User: This site on a gammaproteobacterial toxin is mostly helical, with greasy side chains lying among charged ones. How can a nanobody cover the former while accommodating the latter?

The target sequence is: MLEIKIRPLARKDLVEIWRYTAKTWGQPQADLYVTNISTQVSKLADNPTMGRSVDEIFTNCRLYPCGRHILLYQVAHQSLEIVRVLHQSMDVASQPLA

The starting nanobody is: QVQLQESGGGLVQPGGSLRLSCAASGSTSSIKASGWYRQPPGKQREWVATILKWGITVYADSVKGRFAISRDNAKNTVYLQMNDLKPEDTAVYYCNALSQNVKSWGQGTQVTVSS

Co-folded model of the target and the binder:
Amino acid sequence: MLEIKIRPLARKDLVEIWRYTAKTWGQPQADLYVTNISTQVSKLADNPTMGRSVDEIFTNCRLYPCGRHILLYQVAHQSLEIVRVLHQSMDVASQPLA
Amino acid sequence: QVQLQESGGGLVQPGGSLRLSCAASGSTSSIKASGWYRQPPGKQREWVATILKWGITVYADSVKGRFAISRDNAKNTVYLQMNDLKPEDTAVYYCNALSQNVKSWGQGTQVTVSS
């Protein structure tokens, strides 16, 4: 299992997802939704090739669908880095990295 | 399966600080989220702060900048550091934890902010 690292923008994405879900459906649903995302990230750390390569858009990046969101991630030396957590309706190519 | 015990409440003057602790026992390795809620006298229980996996924290607007939630995984304990306390922070504070889609709650600890 690779070490999981969450980049600063992905941390912000998760906070915004939690707040939106809590405002819309309540804090219990927000906890559940975001913890389900964390479970999918753990599955990716066990099998990092599950996501689709998008190297043509962003070098060394992969996408994996998760609920109504997608995980944009990279596999680095012995780590899985979550670069962004984007809503499925977003245009991935237009998003900032970092 | 998860039992929670709050501690650290008490009486404090305005402007003072307290640190609440929420010790977890039982199936603690399955805890995925923890939070603090409070119930002021005569009011409904309200959310205060949440800590998620990877140390991601979220705060209610009324406490942001004054309170800090943290977790010590070695001790299975979640903390709420409360600074610059005000009379409106007076409440019974409850912790909870999400484990396997089931929420567990502690019994509460009283915080009173008064001259």

Model: That depends on the size, shape and polarity of each side chain. Every structure and outcome here is computed, and none is measured. Numbering runs sequentially along each chain, without an antibody scheme.

User: Binder T57, in CDR2, only grazes target V15. Verdict on T57N?

Model: Predicted to be detrimental, so the starting design stays. N57 finds no lasting partner, and contacts with target S38, R19 and D31 loosen elsewhere. Threonine may help shape the loop.

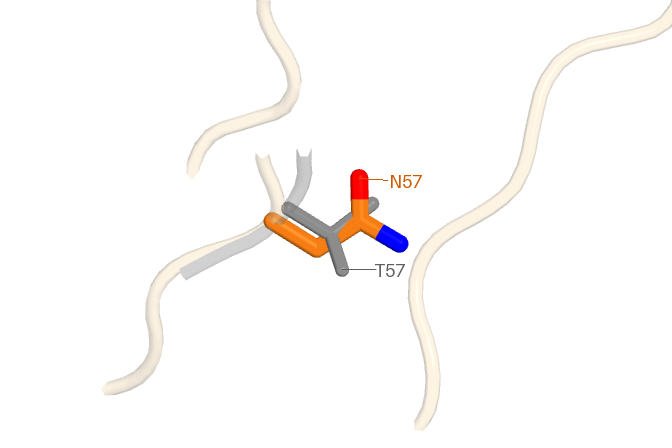
T57N, with no target residue near enough to draw; close-ups show old side chains in gray, new ones in orange and target residues in blue. Dashes in these pictures mark polar contacts in a single prediction; the text follows the consensus of the predictions, so the two can differ.

User: Binder L52 rests on target W18 and V34, I56 on L14, and CDR3's L98 on D31 and L32. Would L52V, I56D and L98F together be a step backward?

Model: Yes, predicted binding worsens greatly, and no reliable complex emerges. Placing a charge against L14 is a plausible cause, but the substitutions cannot be separated.

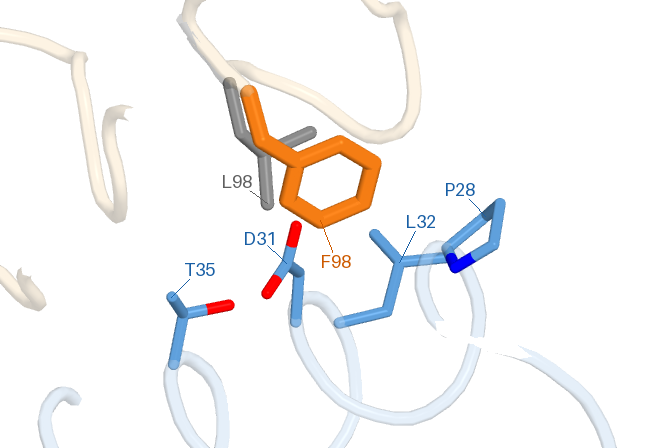
L98F, overlaid on the earlier pose, with target P28, D31, L32 and T35.

User: Binder K53, in CDR2, lies against target S38. Briefly, what is the expected effect of K53Q?

Model: It is expected to enhance binding, making this the best design so far. Q53 keeps the same contact, so the gain has no obvious structural explanation. A neutral amide may be easier to bury than lysine's charge.

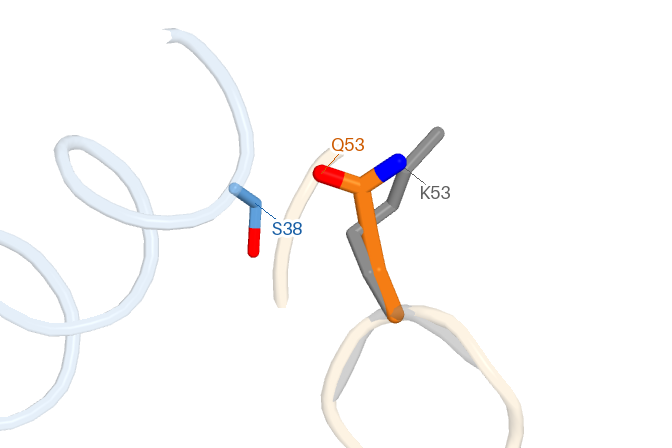
K53Q with target S38.

User: Binder G55 just brushes target R11. Verdict on G55V?

Model: Strongly detrimental, by prediction. V55 makes a backbone hydrogen bond to R11, but binder Q53 and W54 leave target S38, and W54 also leaves V41. Branching next to the backbone may distort the loop.

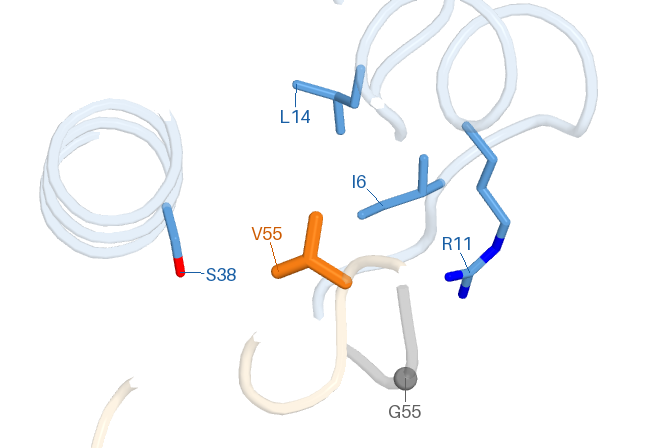
G55V, with the old binder overlaid on the new pose, near target I6, R11, L14 and S38.

User: Binder T50 touches target W18. Would T50D set us back when joined by L52F, T57D and L98G, at the positions facing W18 and V34, V15, and D31 and L32?

Model: Yes, modelled binding falls sharply. D50 hydrogen-bonds to target Q27 but sits near the like-charged D31. F52 adds contact with D31, while D57 and G98 hold nothing. Repulsion and lost CDR3 packing may both contribute.

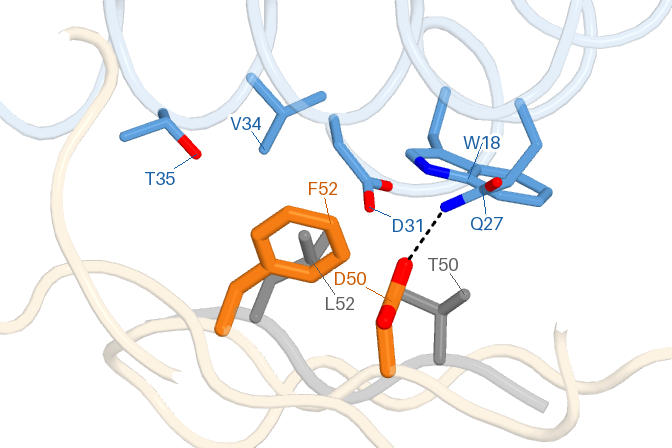
L52F and T50D with target W18, Q27, D31, V34 and T35.

User: In the best design so far, binder I56 nestles against target R11 and L14. What should I expect from I56F?

Model: Much weaker predicted binding. F56 reaches target I6 too, but binder W54 loses its backbone hydrogen bond to R11. The ring probably crowds its neighbour.

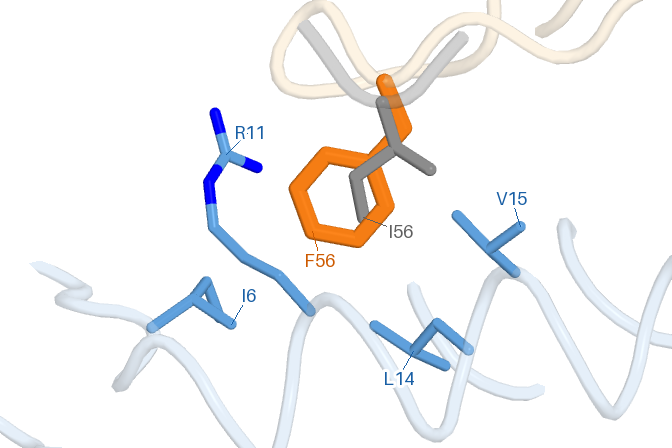
I56F with target I6, R11, L14 and V15.

User: And the verdict on I56W, replacing that same isoleucine?

Model: Predicted to be very detrimental, with no dependable pose. An indole is probably too large for the space beside target L14.

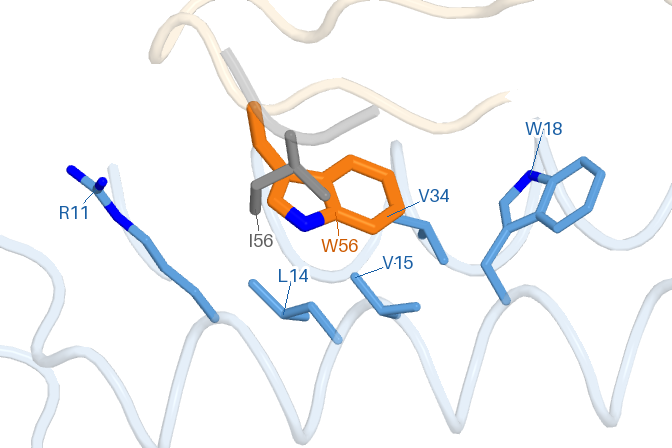
I56W with target R11, L14, V15, W18 and V34.

User: Would G55E, at the glycine skimming target R11, be a step backward?

Model: No, the prediction is more like standing still, so glycine stays. E55 hardly touches R11 despite their opposite charges. Unlike valine, it is unbranched near the backbone, which may explain the tolerance.

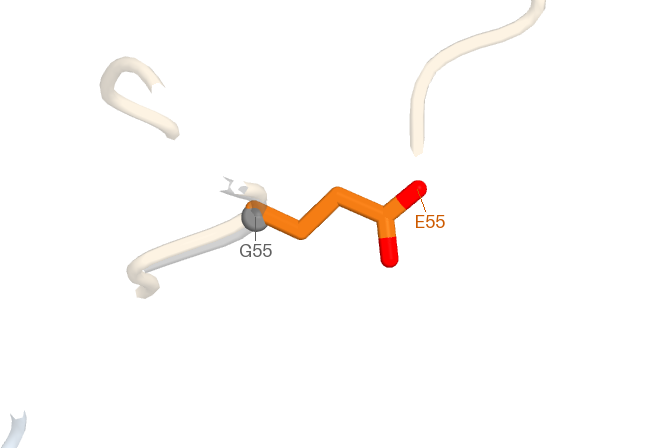
G55E, with no target residue near enough to draw.

User: Binder V58 covers target V15, W18 and R19, and Y59 makes a backbone hydrogen bond to R19. What is expected of V58S and Y59F, plus G55Y beside R11?

Model: They are expected to diminish binding greatly. Y55 only grazes R11, and F59 keeps the backbone bond. S58 hydrogen-bonds to R19 but gives up V15, possibly a poor trade, though no substitution is isolated.

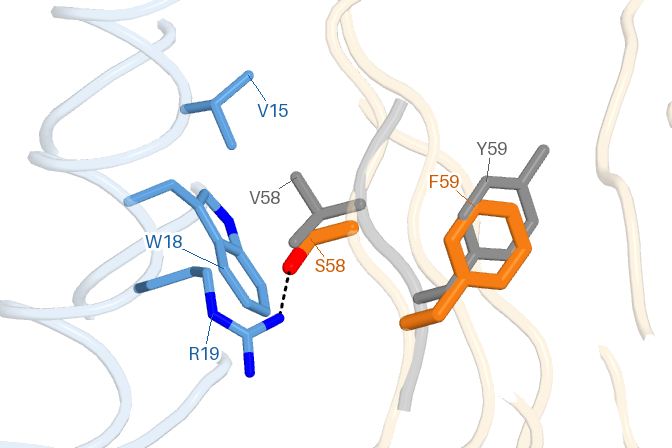
V58S and Y59F with target V15, W18 and R19.

User: Binder A33, in CDR1, touches target D31, Y59 bonds to R19, and CDR3's V102 has no steady partner. Verdict on A33V, Y59E and V102G?

Model: Beneficial in the prediction, and all three carry forward. Their contacts are unchanged, while framework Y37 gains target Q27 and binder N101 and K103 lose some packing. Valine may fill space better and glutamate may complement R19, but the credit cannot be divided.

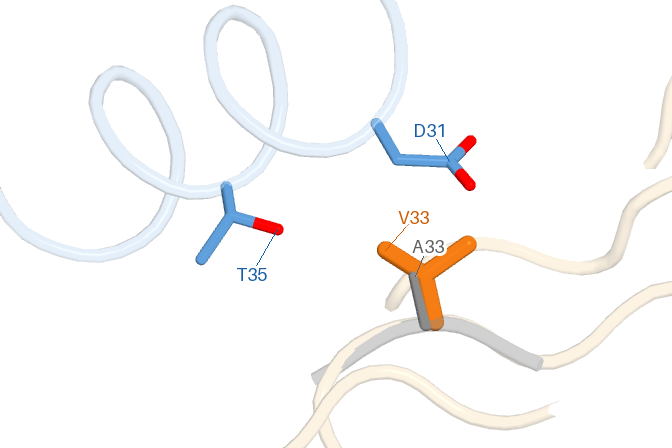
A33V with target D31 and T35.

User: Binder K103 forms a salt bridge with target D31. Would K103T be a step backward alongside T50I at W18, G55D at R11, and L98F at D31 and L32?

Model: No, a predicted step forward, and this becomes the best design so far. I50 stays on W18, though binder L52 leaves it. D55 makes a backbone hydrogen bond to R11, and F98 extends to T35. The salt bridge disappears, so the added nonpolar surface may collectively outweigh it.

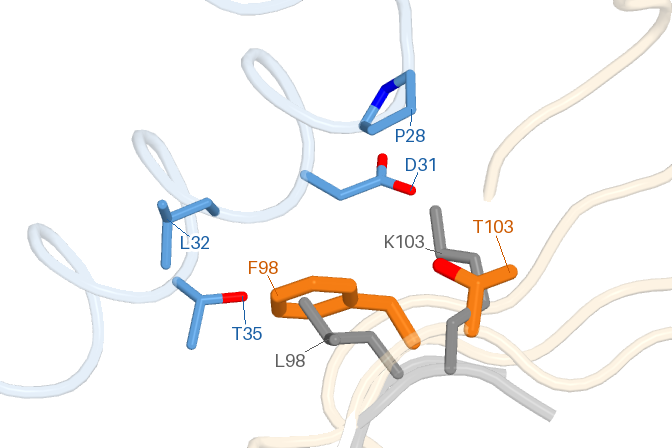
L98F and K103T with target P28, D31, L32 and T35.

User: Binder K32, in CDR1, leans on target T35. In short, what should K32R do?

Model: It is expected to have essentially no effect, and lysine stays. R32 also leans on T35, suggesting that either long side chain serves.

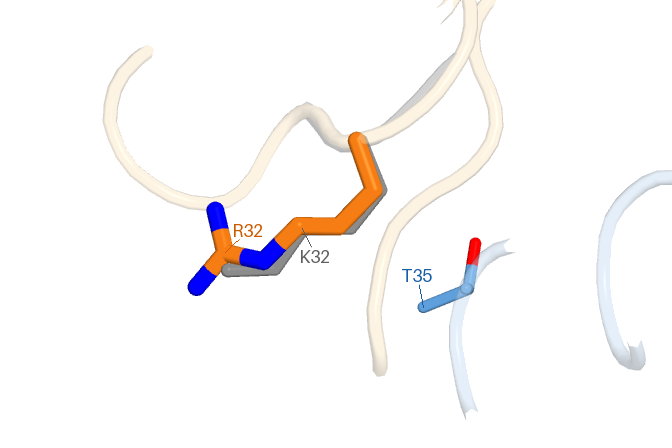
K32R with target T35.

User: Verdict on V58I, at the valine spanning target V15, W18 and R19?

Model: Neutral as modelled, so valine stays. I58 meets the same residues, and its extra carbon apparently adds little.

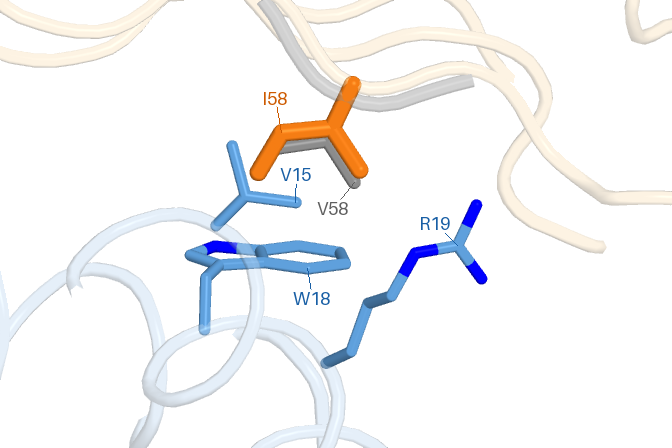
V58I with target V15, W18 and R19.

User: Binder K32 meets target T35, V33 meets D31, I56 meets R11 and L14, and E59 bonds to R19. Would K32L, V33H, I56W and E59Y lose ground?

Model: Yes, predicted binding is far worse, without a credible pose. I56W did that alone earlier, so it may suffice here.

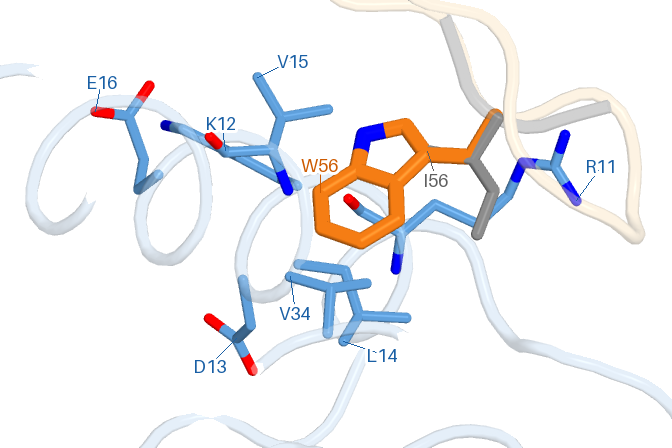
I56W, overlaid on the earlier pose, with target residues including R11, L14, V15 and V34.

User: Binder W54 sits against target I4, I6, S38 and V41, with a backbone bond to R11. What is expected of W54R, with K32R at T35 and T57L near V15?

Model: Binding is expected to drop steeply. The nanobody shifts, R54 merely brushes I4, and R32 and L57 have no stable contacts. K32R alone was neutral, so stripping tryptophan from a largely hydrophobic pocket is the likeliest cause, although T57L may contribute.

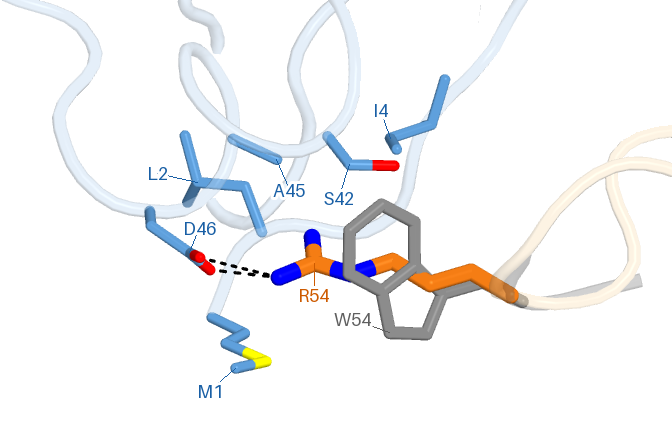
W54R, with the old binder overlaid on the new pose, near target residues including L2, I4 and S42.

User: Binder F98 lies across target D31, L32 and T35. Verdict on F98Y?

Model: Predicted to be neutral, and phenylalanine stays. Y98 keeps those contacts, although binder Q53 slips off S38. The hydroxyl seems to offer nothing extra.

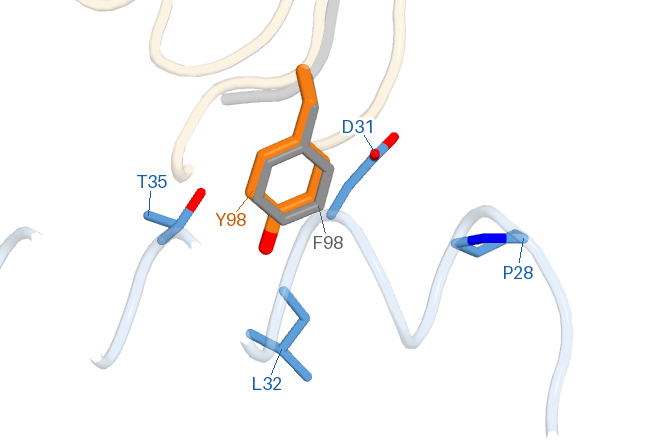
F98Y with target P28, D31, L32 and T35.

User: Binder I50 touches target W18, L52 touches V34, I56 touches R11 and L14, and F98 touches D31, L32 and T35. Would I50V, L52I, I56K and F98G be a step backward?

Model: Yes, a large one in the prediction, with no trustworthy pose. Smaller side chains at 50 and 98 and a charge at 56 could all undermine packing.

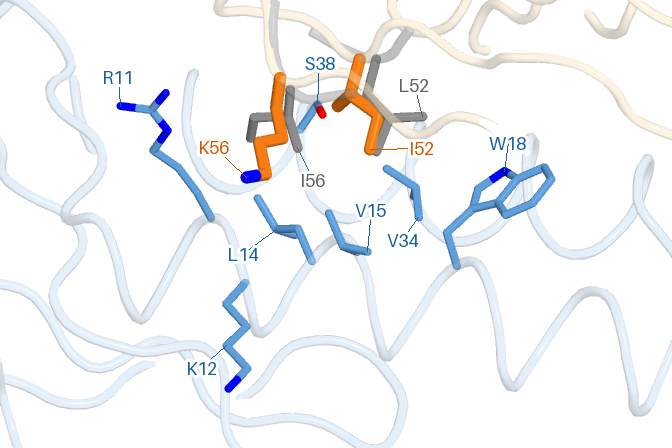
I56K and L52I with target residues including R11, L14, W18 and V34.

User: What is the expected effect of I56Y, at the isoleucine against target R11 and L14?

Model: It is expected to diminish binding severely. Y56 keeps R11 but loses L14, and binder W54's backbone bond to R11 goes, as with phenylalanine. Again, a ring seems to fit poorly.

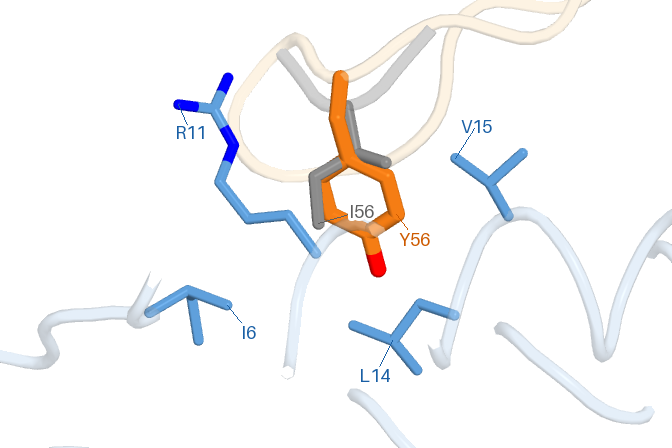
I56Y with target I6, R11, L14 and V15.

User: Verdict on I56K alone, in that same spot?

Model: Highly detrimental by prediction, with no convincing complex. Lysine would probably put positive charge beside target R11 and against greasy L14.

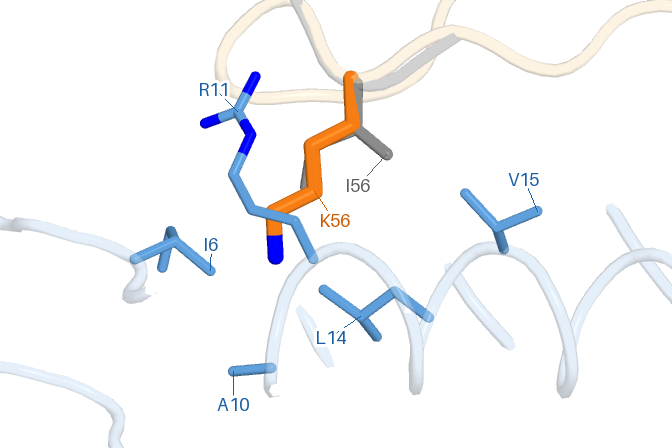
I56K, overlaid on the earlier pose, with target I6, A10, R11, L14 and V15.

User: Which design is best overall?

Model: The one carrying A33V, T50I, K53Q, G55D, Y59E, L98F, V102G and K103T. It is predicted to bind far better than the start, with a confidently modelled interface.

Its sequence is: QVQLQESGGGLVQPGGSLRLSCAASGSTSSIKVSGWYRQPPGKQREWVAIILQWDITVEADSVKGRFAISRDNAKNTVYLQMNDLKPEDTAVYYCNAFSQNGTSWGQGTQVTVSS

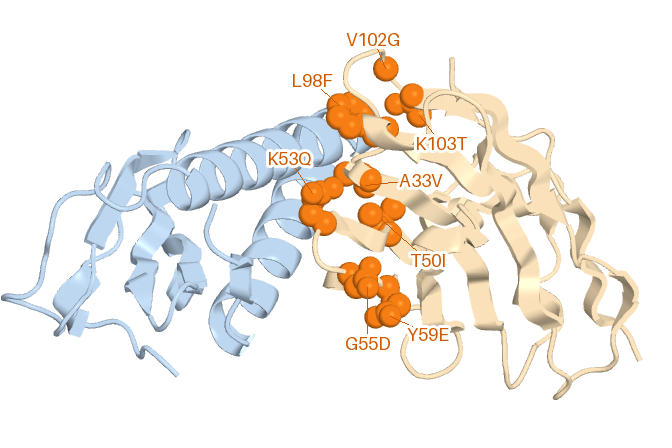
The whole final complex, with the target pale blue, the binder pale orange and substituted side chains as orange spheres.

User: So what does this target want from a binder?

Model: The predictions favor a largely nonpolar CDR2 face. Binder W54 supplies a large ring against target I4, I6 and V41, and I56 supplies a compact aliphatic group against R11 and L14. Framework W47, with I50, L52 and valine or isoleucine at 58, covers the patch around target V15, W18 and V34. In CDR3, phenylalanine or tyrosine at 98 spans target D31, L32 and T35.

Around that core, they favor glutamine over lysine at 53 and threonine over asparagine at 57. Binder D55 and E59 make backbone bonds to target R11 and R19, and framework D61 forms a salt bridge with R19, though none of these contributions is isolated.

They disfavor rings or lysine at 56 and valine at 55. With less certainty, since these came in combinations, they also argue against replacing W54, putting aspartate at 50 or 56, and shrinking 58 or 98.